# Mutating a nanobody against CRISPR-associated endoribonuclease Cas2 2

The target is CRISPR-associated endoribonuclease Cas2 2.

Target sequence: MVRLVITYDIRKDKIRNKLFRLLERYGAWKQYSVFELEINPVHKVELFHSIADLIEDTDRVRIYDLCERCQGKITELGEVSPDKMQVVI

Starting nanobody, numbered sequentially along the chain: QVQLVESGGGLVQPGGSLRLSCAASGFTLSSYRTAWFRQAPGKEREGVSWLLKPGGWTTYVDSVKDRFTISRHNANNTVYLQMNMLKPEDTAIYYCAAVPRSVTSPYAPAYQYWGQGTQVTVSS

In silico complex, binder last:
């Protein structure tokens, strides 16, 4: 299993909403345009294919693999984000 | 008729490099998603590297990321797989495959066109 932080900047509302619903199936919404998810490597490739199919060339999606050590160093300030992580097998 | 032909396989020492080629005829590769798959003895065929869009959006399984690079040359309708820092566990028959861009599945059963395969053996 790997842990991903997915951030995005999507120009069209329709595409942004579709991406939101796709990511909701895999992980937890943390804040506007930010999801965290835990996924196995095979489903990671499938997710990347699905994202590529949705977005346009002018859209931006950045995906960070979080190492286990780095996961313990996350700090939240202000309102605490929802903790609703799904394990995708 | 649609045809994919791989070349560039062979025997190489651990740490070495190979460049595989996949020449396409009968269709324009830019209209398709292309990928490299491999099959080791006694194992199922697995995807290794995908070219997701004509503009060079690429993805890889984690085990080959940063060692393998997929690319496409539109002028000669050819897809390449540059394989660096090869390991014995990379030993397999490597296949080039293509599927219409509307198909999003990364798995072998979804791929419509296949080459014959080229053997890569990493051994000292």
């Amino acid at each position: 299993m790997v842990r991903l932080v997915i951030t995005y900047d999507i120009r069209k509302d329709k595409i942004r909403n579709k991406l939101f619903r796709l990511l909701e199936r895999y992980g937890a919404w943390k804040q506007y345009s930010v999801f965290e998810l835990e996924i196995n490597p095979v489903h990671k490739v499938e997710l990347f294919h699905s994202i590529a199919d949705l977005i346009e060339d002018t859209d931006r999606v950045r995906i960070y693999d979080l190492c286990e050590r780095c996961q313990g160093k996350i700090t939240e300030l202000g309102e605490v984000s929802p903790d609703k992580m799904q394990v995708v097998i | 008729q649609v045809q994919l032909v791989e070349s560039g396989g062979g025997l190489v020492q651990p740490g070495g490099s190979l460049r595989l080629s996949c020449a396409a005829s009968g269709f324009t590769l830019s209209s398709y998603r292309t990928a490299w798959f491999r099959q080791a003895p006694g194992k199922e065929r697995e995807g290794v590297s995908w070219l997701l869009k004509p503009g060079g959006w690429t993805t890889y399984v984690d085990s080959v990321k940063d060692r393998f690079t997929i690319s496409r040359h539109n002028a000669n309708n050819t897809v390449y797989l540059q394989m660096n820092m090869l390991k014995p566990e990379d030993t397999a028959i490597y296949y080039c495959a293509a599927v219409p861009r509307s198909v999003t599945s990364p798995y072998a059963p979804a791929y419509q066109y296949w080459g014959q395969g080229t053997q890569v053996t990493v051994s000292s």

All structures and changes in binding described here come from computation, not measurement.

## Round 1: W50R

W50, in the binder's CDR2, lies against V45 and H49 on a helix of the target. Introducing W50R is predicted to lower affinity for the target.

The variant cannot be placed on the target with confidence, so its contacts are unknown. A flexible, charged arginine is probably a poor substitute for a broad ring covering valine and histidine. W50 stays.

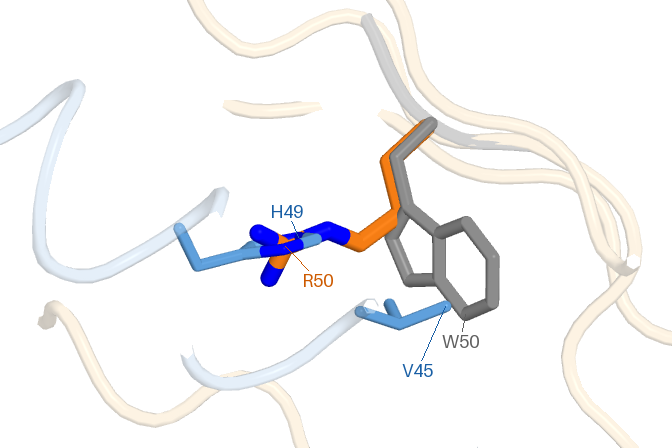
W50R beside target V45 and H49, with the variant laid onto the earlier design's pose, the old side chain in gray, the new one in orange and the target's residues in blue. Only one of the repeated predictions is pictured each time, with dashes for its possible hydrogen bonds; a bond that most other predictions lack is treated as absent in the text.

## Round 2: P106L

P106, in the binder's CDR3, rests on target V45, E46 and H49. Under P106L, predicted affinity goes down.

No reliable model of the complex emerges. Leucine is also nonpolar, so the loss may reflect shape: proline is compact and restrains the backbone, whereas leucine projects farther and leaves the loop freer. The proline is kept.

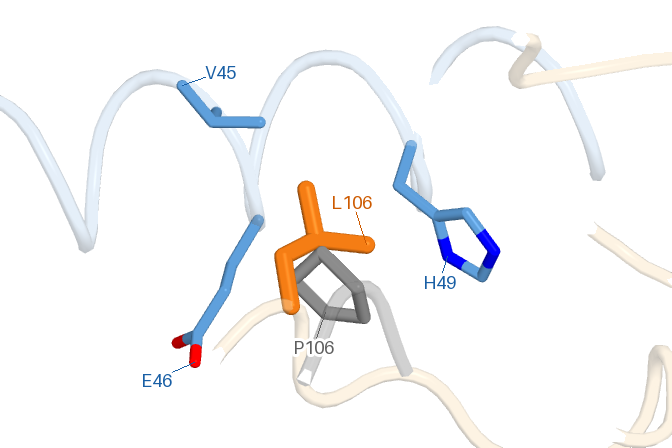
P106L with target residues V45, E46 and H49.

## Round 3: S31D

S31, in the binder's CDR1, makes no lasting contact with the target. Once S31D is in the sequence, affinity is expected to be about the same.

The aspartate finds no steady partner either. The added charge probably faces solvent, where it matters little, and the running best keeps S31.

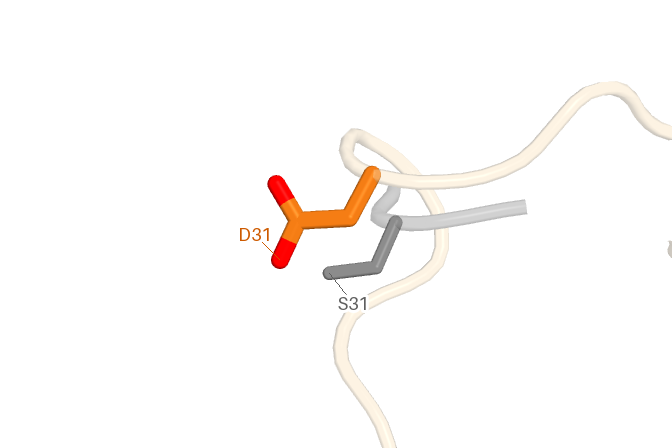
S31D, with no target residue near enough to be drawn.

## Round 4: Y107M

Y107, in the binder's CDR3, touches target V42 and forms a hydrogen bond to target E46. One would expect the Y107M variant to bind about as tightly as the running best.

Its placement on the target is uncertain, however. Methionine cannot reproduce the tyrosine's hydrogen bond, and there are no dependable contacts to show what might compensate. The mutation is not adopted.

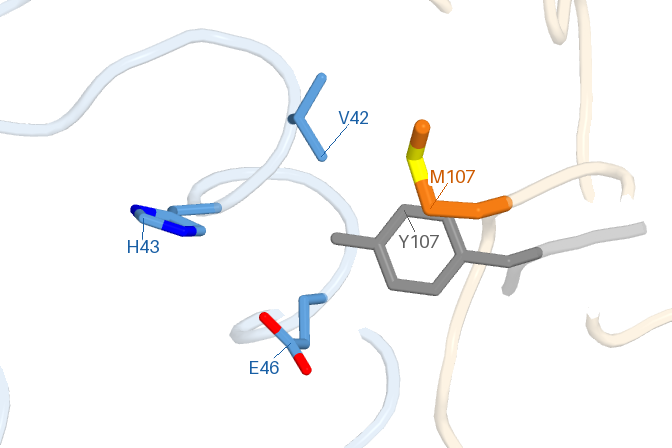
Y107M with target residues V42, H43 and E46.

## Round 5: L52Y

L52, in the binder's CDR2, sits against target H49 and A52. Introducing L52Y lowers the binder's predicted affinity.

The modelling does not settle on a trustworthy binding arrangement. One plausible reading is that a large, rigid ring with a polar tip fits badly this close to the helix. The leucine remains.

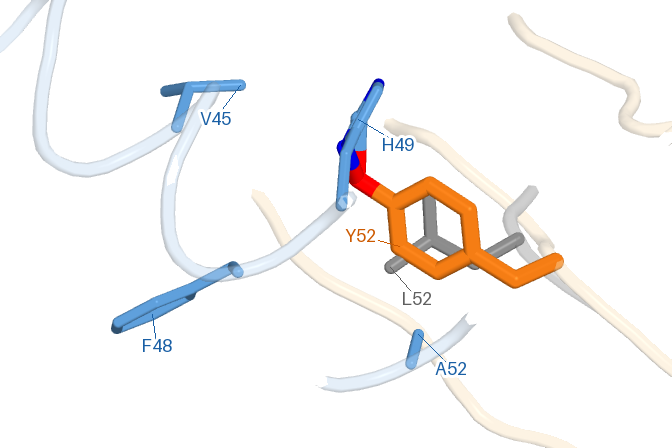
L52Y with target residues V45, F48, H49 and A52.

## Round 6: W57H

The binder's W57, in CDR2, covers target A52 and I55, where the helix gives way to a loop. Under W57H, computed affinity goes down.

The bound position of this variant is unresolved. Histidine is smaller and more polar than tryptophan and probably covers these nonpolar residues less well. W57 is retained.

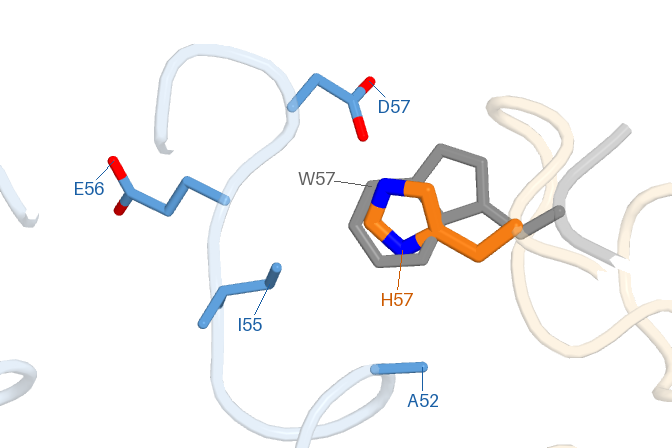
W57H with target residues A52, I55, E56 and D57.

## Round 7: L52M

This mutation replaces the binder's leucine beside target H49 and A52 with methionine. Once L52M is in the sequence, predicted affinity is essentially unchanged.

M52 keeps those contacts and also reaches target F48. A flexible, nonpolar chain of similar volume seems to fit where tyrosine does not, although the extra reach brings no clear gain. The starting design remains the running best.

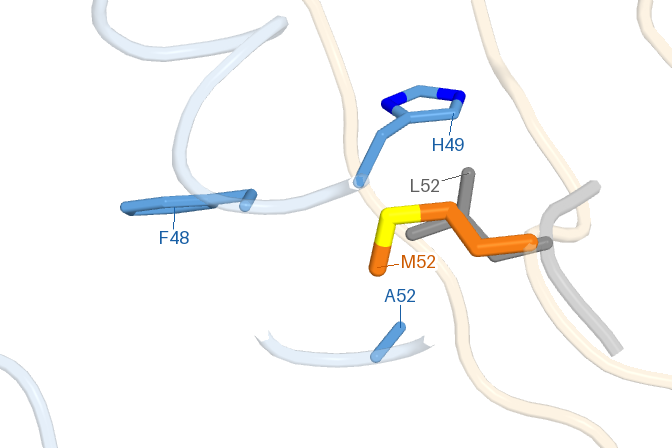
L52M with target residues F48, H49 and A52.

## Round 8: R33K

R33, in the binder's CDR1, forms a salt bridge with target D53. One would expect the R33K variant to bind much more tightly than the running best.

K33 keeps the salt bridge, and the new contacts appear elsewhere. Binder T104 now touches target H49 and forms a hydrogen bond to target D53, while binder W57 extends to target E56. Lysine's small charged tip may leave more room around the aspartate than arginine's wide guanidinium group, letting neighbouring residues settle in. R33K is carried forward.

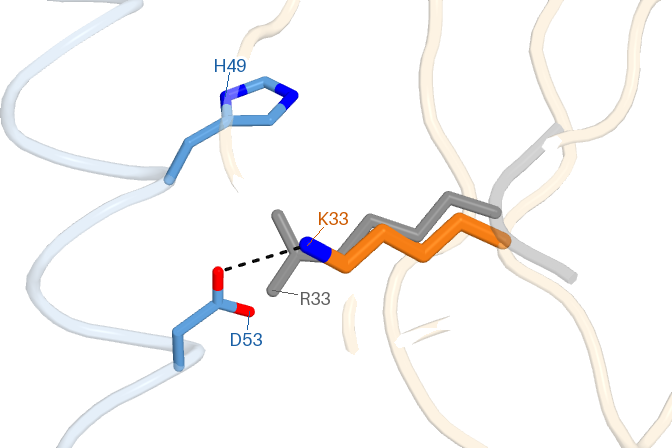
R33K with target residues H49 and D53.

## Round 9: T59V

T59, in the binder's CDR2, only grazes target F48 and H49. Introducing T59V is predicted to raise affinity.

V59 makes fuller contact with both rings. Valine has nearly the shape of threonine, with a methyl in place of the hydroxyl, so it probably offers a better nonpolar surface without disturbing the backbone. T59V joins R33K in the running best.

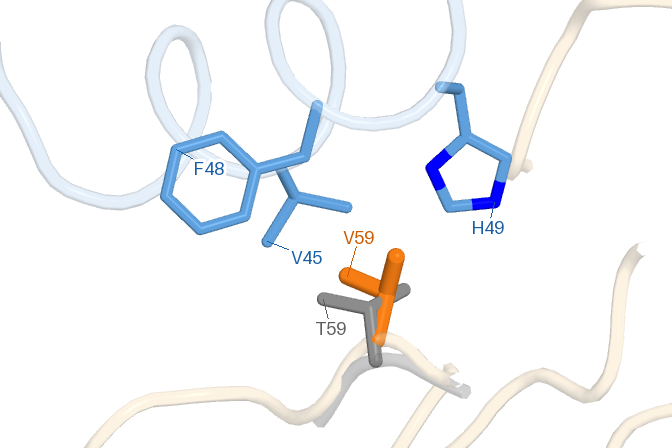
T59V with target residues V45, F48 and H49.

## Round 10: W57I

In the running best, binder W57 spans target A52, I55, E56 and D57. Under W57I, modelled affinity goes down.

I57 holds on to A52 and I55 but does not reach E56 or D57. Binder K53 gains contact with target D53, including a hydrogen bond to its backbone. However, binder T104 loses its hold on target H49 and D53, and binder P106 leaves target E46. Since both histidine and isoleucine fall short, the breadth of tryptophan's ring system is probably what counts. W57 stays.

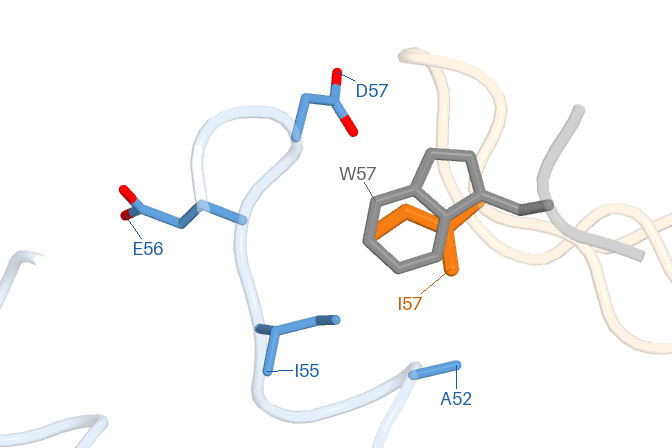
W57I with target residues A52, I55, E56 and D57.

## Round 11: Y107H

Binder Y107 now lies against target V42 and E46, with a hydrogen bond to the glutamate. Once Y107H is in the sequence, affinity is predicted to be higher.

H107 gives up V42 but still rests on E46 and forms a hydrogen bond to it. The shorter ring may present its donor to the carboxylate more favorably, though the contacts alone do not explain the gain. The running best becomes R33K/T59V/Y107H.

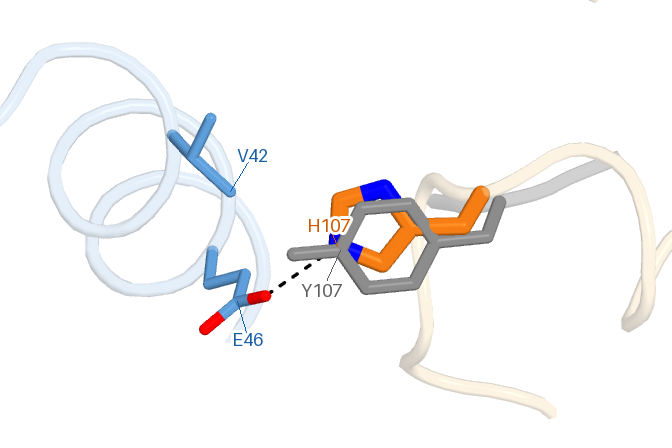
Y107H with target residues V42 and E46.

## Round 12: V59P

Binder V59 lies against the rings of target F48 and H49. One would expect the V59P variant to bind far more weakly than the running best.

P59 keeps both contacts and adds target A52, but the rest of CDR2 rearranges. Binder W57 loses target I55 and E56. Binder K53 trades its hydrogen bond to the backbone of target A52 for one to the backbone of target D53, against which it now rests, and binder L52 regains target A52. Proline lacks an amide hydrogen and restricts backbone angles, so it probably distorts this segment at a cost the added contacts cannot repay. V59 is kept.

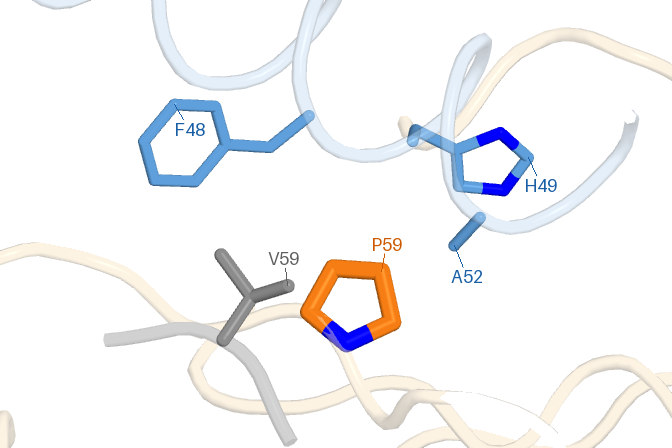
V59P with target residues F48, H49 and A52.

## Round 13: H107L

Binder H107 rests on target E46 and is hydrogen-bonded to it. Introducing H107L is expected to lower affinity.

L107 only brushes the glutamate, and binder T104 loses contact with target H49. Leucine has no side-chain donor for a carboxylate, which may account for the drop. Yet methionine roughly matched tyrosine in round 4, albeit with an uncertain structure, so a hydrogen bond alone is unlikely to decide this position. The histidine remains.

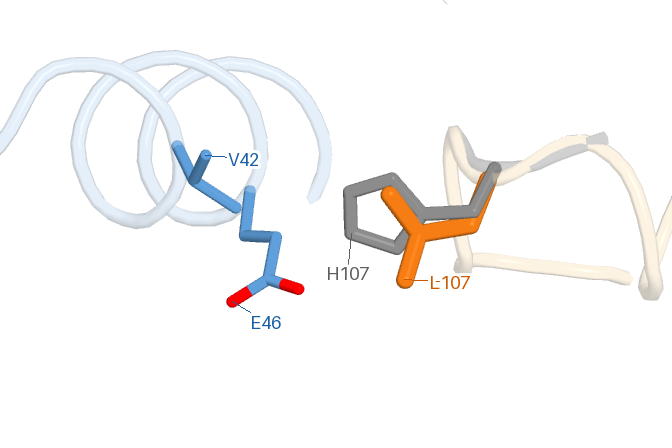
H107L with target residues V42 and E46.

## Round 14: K33R

Binder K33 pairs with target D53, and this mutation restores the original arginine alongside V59 and H107. Under K33R, predicted affinity goes down.

R33 still forms the salt bridge, and no other contact clearly changes, so the contacts do not explain the loss. The result agrees with round 8 in favoring lysine, but suggests that the neighbouring contacts gained there are not the whole reason. K33 stays.

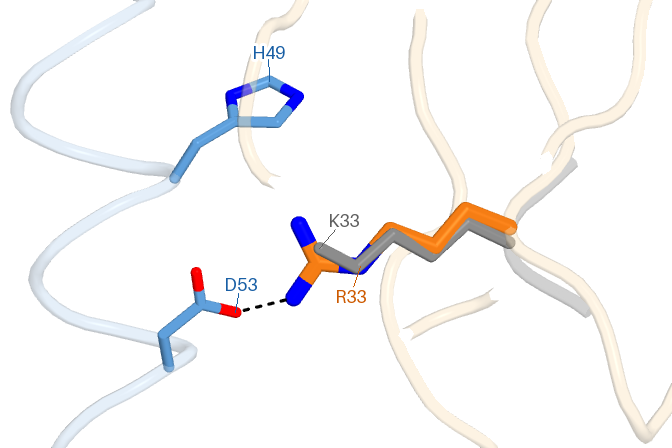
K33R with target residues H49 and D53.

## Round 15: L52N

In the running best, binder L52 leans on target H49. Once L52N is in the sequence, affinity is predicted to be much lower.

N52 forms hydrogen bonds to target H49 and D53. Meanwhile, binder T104 loses its contact with H49 and its hydrogen bond to D53, and binder K53 loses its bond to the backbone of target A52. The amide may compete for partners that are already engaged, while removing nonpolar cover. Together with the tyrosine and methionine results, this suggests a preference for a medium-sized, nonpolar side chain. L52 is retained.

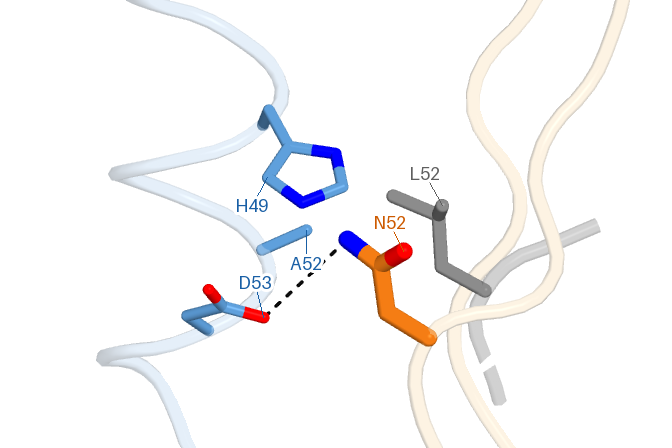
L52N with target residues H49, A52 and D53.

## Round 16: T104L

T104, in the binder's CDR3, touches target H49 and forms a hydrogen bond to target D53. One would expect the T104L variant to bind more weakly than the running best.

L104 lies against D53, without the hydrogen bond or the contact with H49. Replacing a small hydroxyl-bearing residue with a larger hydrocarbon probably shields the carboxylate from water while offering it nothing in return. The threonine is kept.

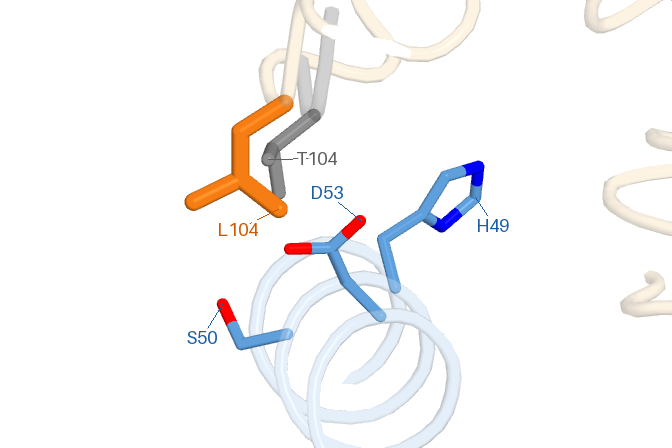
T104L with target residues H49, S50 and D53.

## The final design

The best design overall is R33K/T59V/Y107H. It is predicted to bind far more tightly than the starting nanobody, and its modelled interface carries moderate confidence.

Final sequence: QVQLVESGGGLVQPGGSLRLSCAASGFTLSSYKTAWFRQAPGKEREGVSWLLKPGGWTVYVDSVKDRFTISRHNANNTVYLQMNMLKPEDTAIYYCAAVPRSVTSPHAPAYQYWGQGTQVTVSS

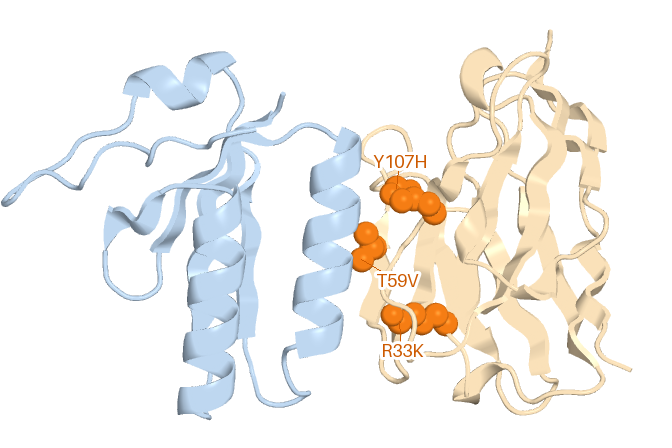
The whole final complex, with the target in pale blue, the binder in pale orange and the side chains that differ from the start as orange spheres.

## What this target wants from a binder

The predictions favor a binder that covers the target helix around V45, F48, H49 and A52 with closely fitting, largely nonpolar side chains. On the binder, that means tryptophan at 50, leucine or methionine at 52, valine at 59 and proline at 106. A broad tryptophan at 57 extends the cover onto the target loop from I55 to D57.

At the helix's acidic residues, the predictions favor particular polar partners. Target D53 is best served by lysine at binder position 33 and threonine at 104, and target E46 by histidine at 107. In the final model, binder K53 also forms hydrogen bonds to the backbone of target A52 and I55. Framework residue D62 pairs with target K44, although it sits near the like charge of target D65. Neither of these binder positions is mutated here, so their contribution is untested.

The predictions disfavor arginine at binder positions 33 and 50, a bulky ring or polar amide at 52, smaller side chains at 57, proline at 59, and leucine at 104, 106 or 107. The gains come from modest substitutions that preserve or improve an existing interaction, and a new contact is no sign of progress when it comes at the expense of its neighbours.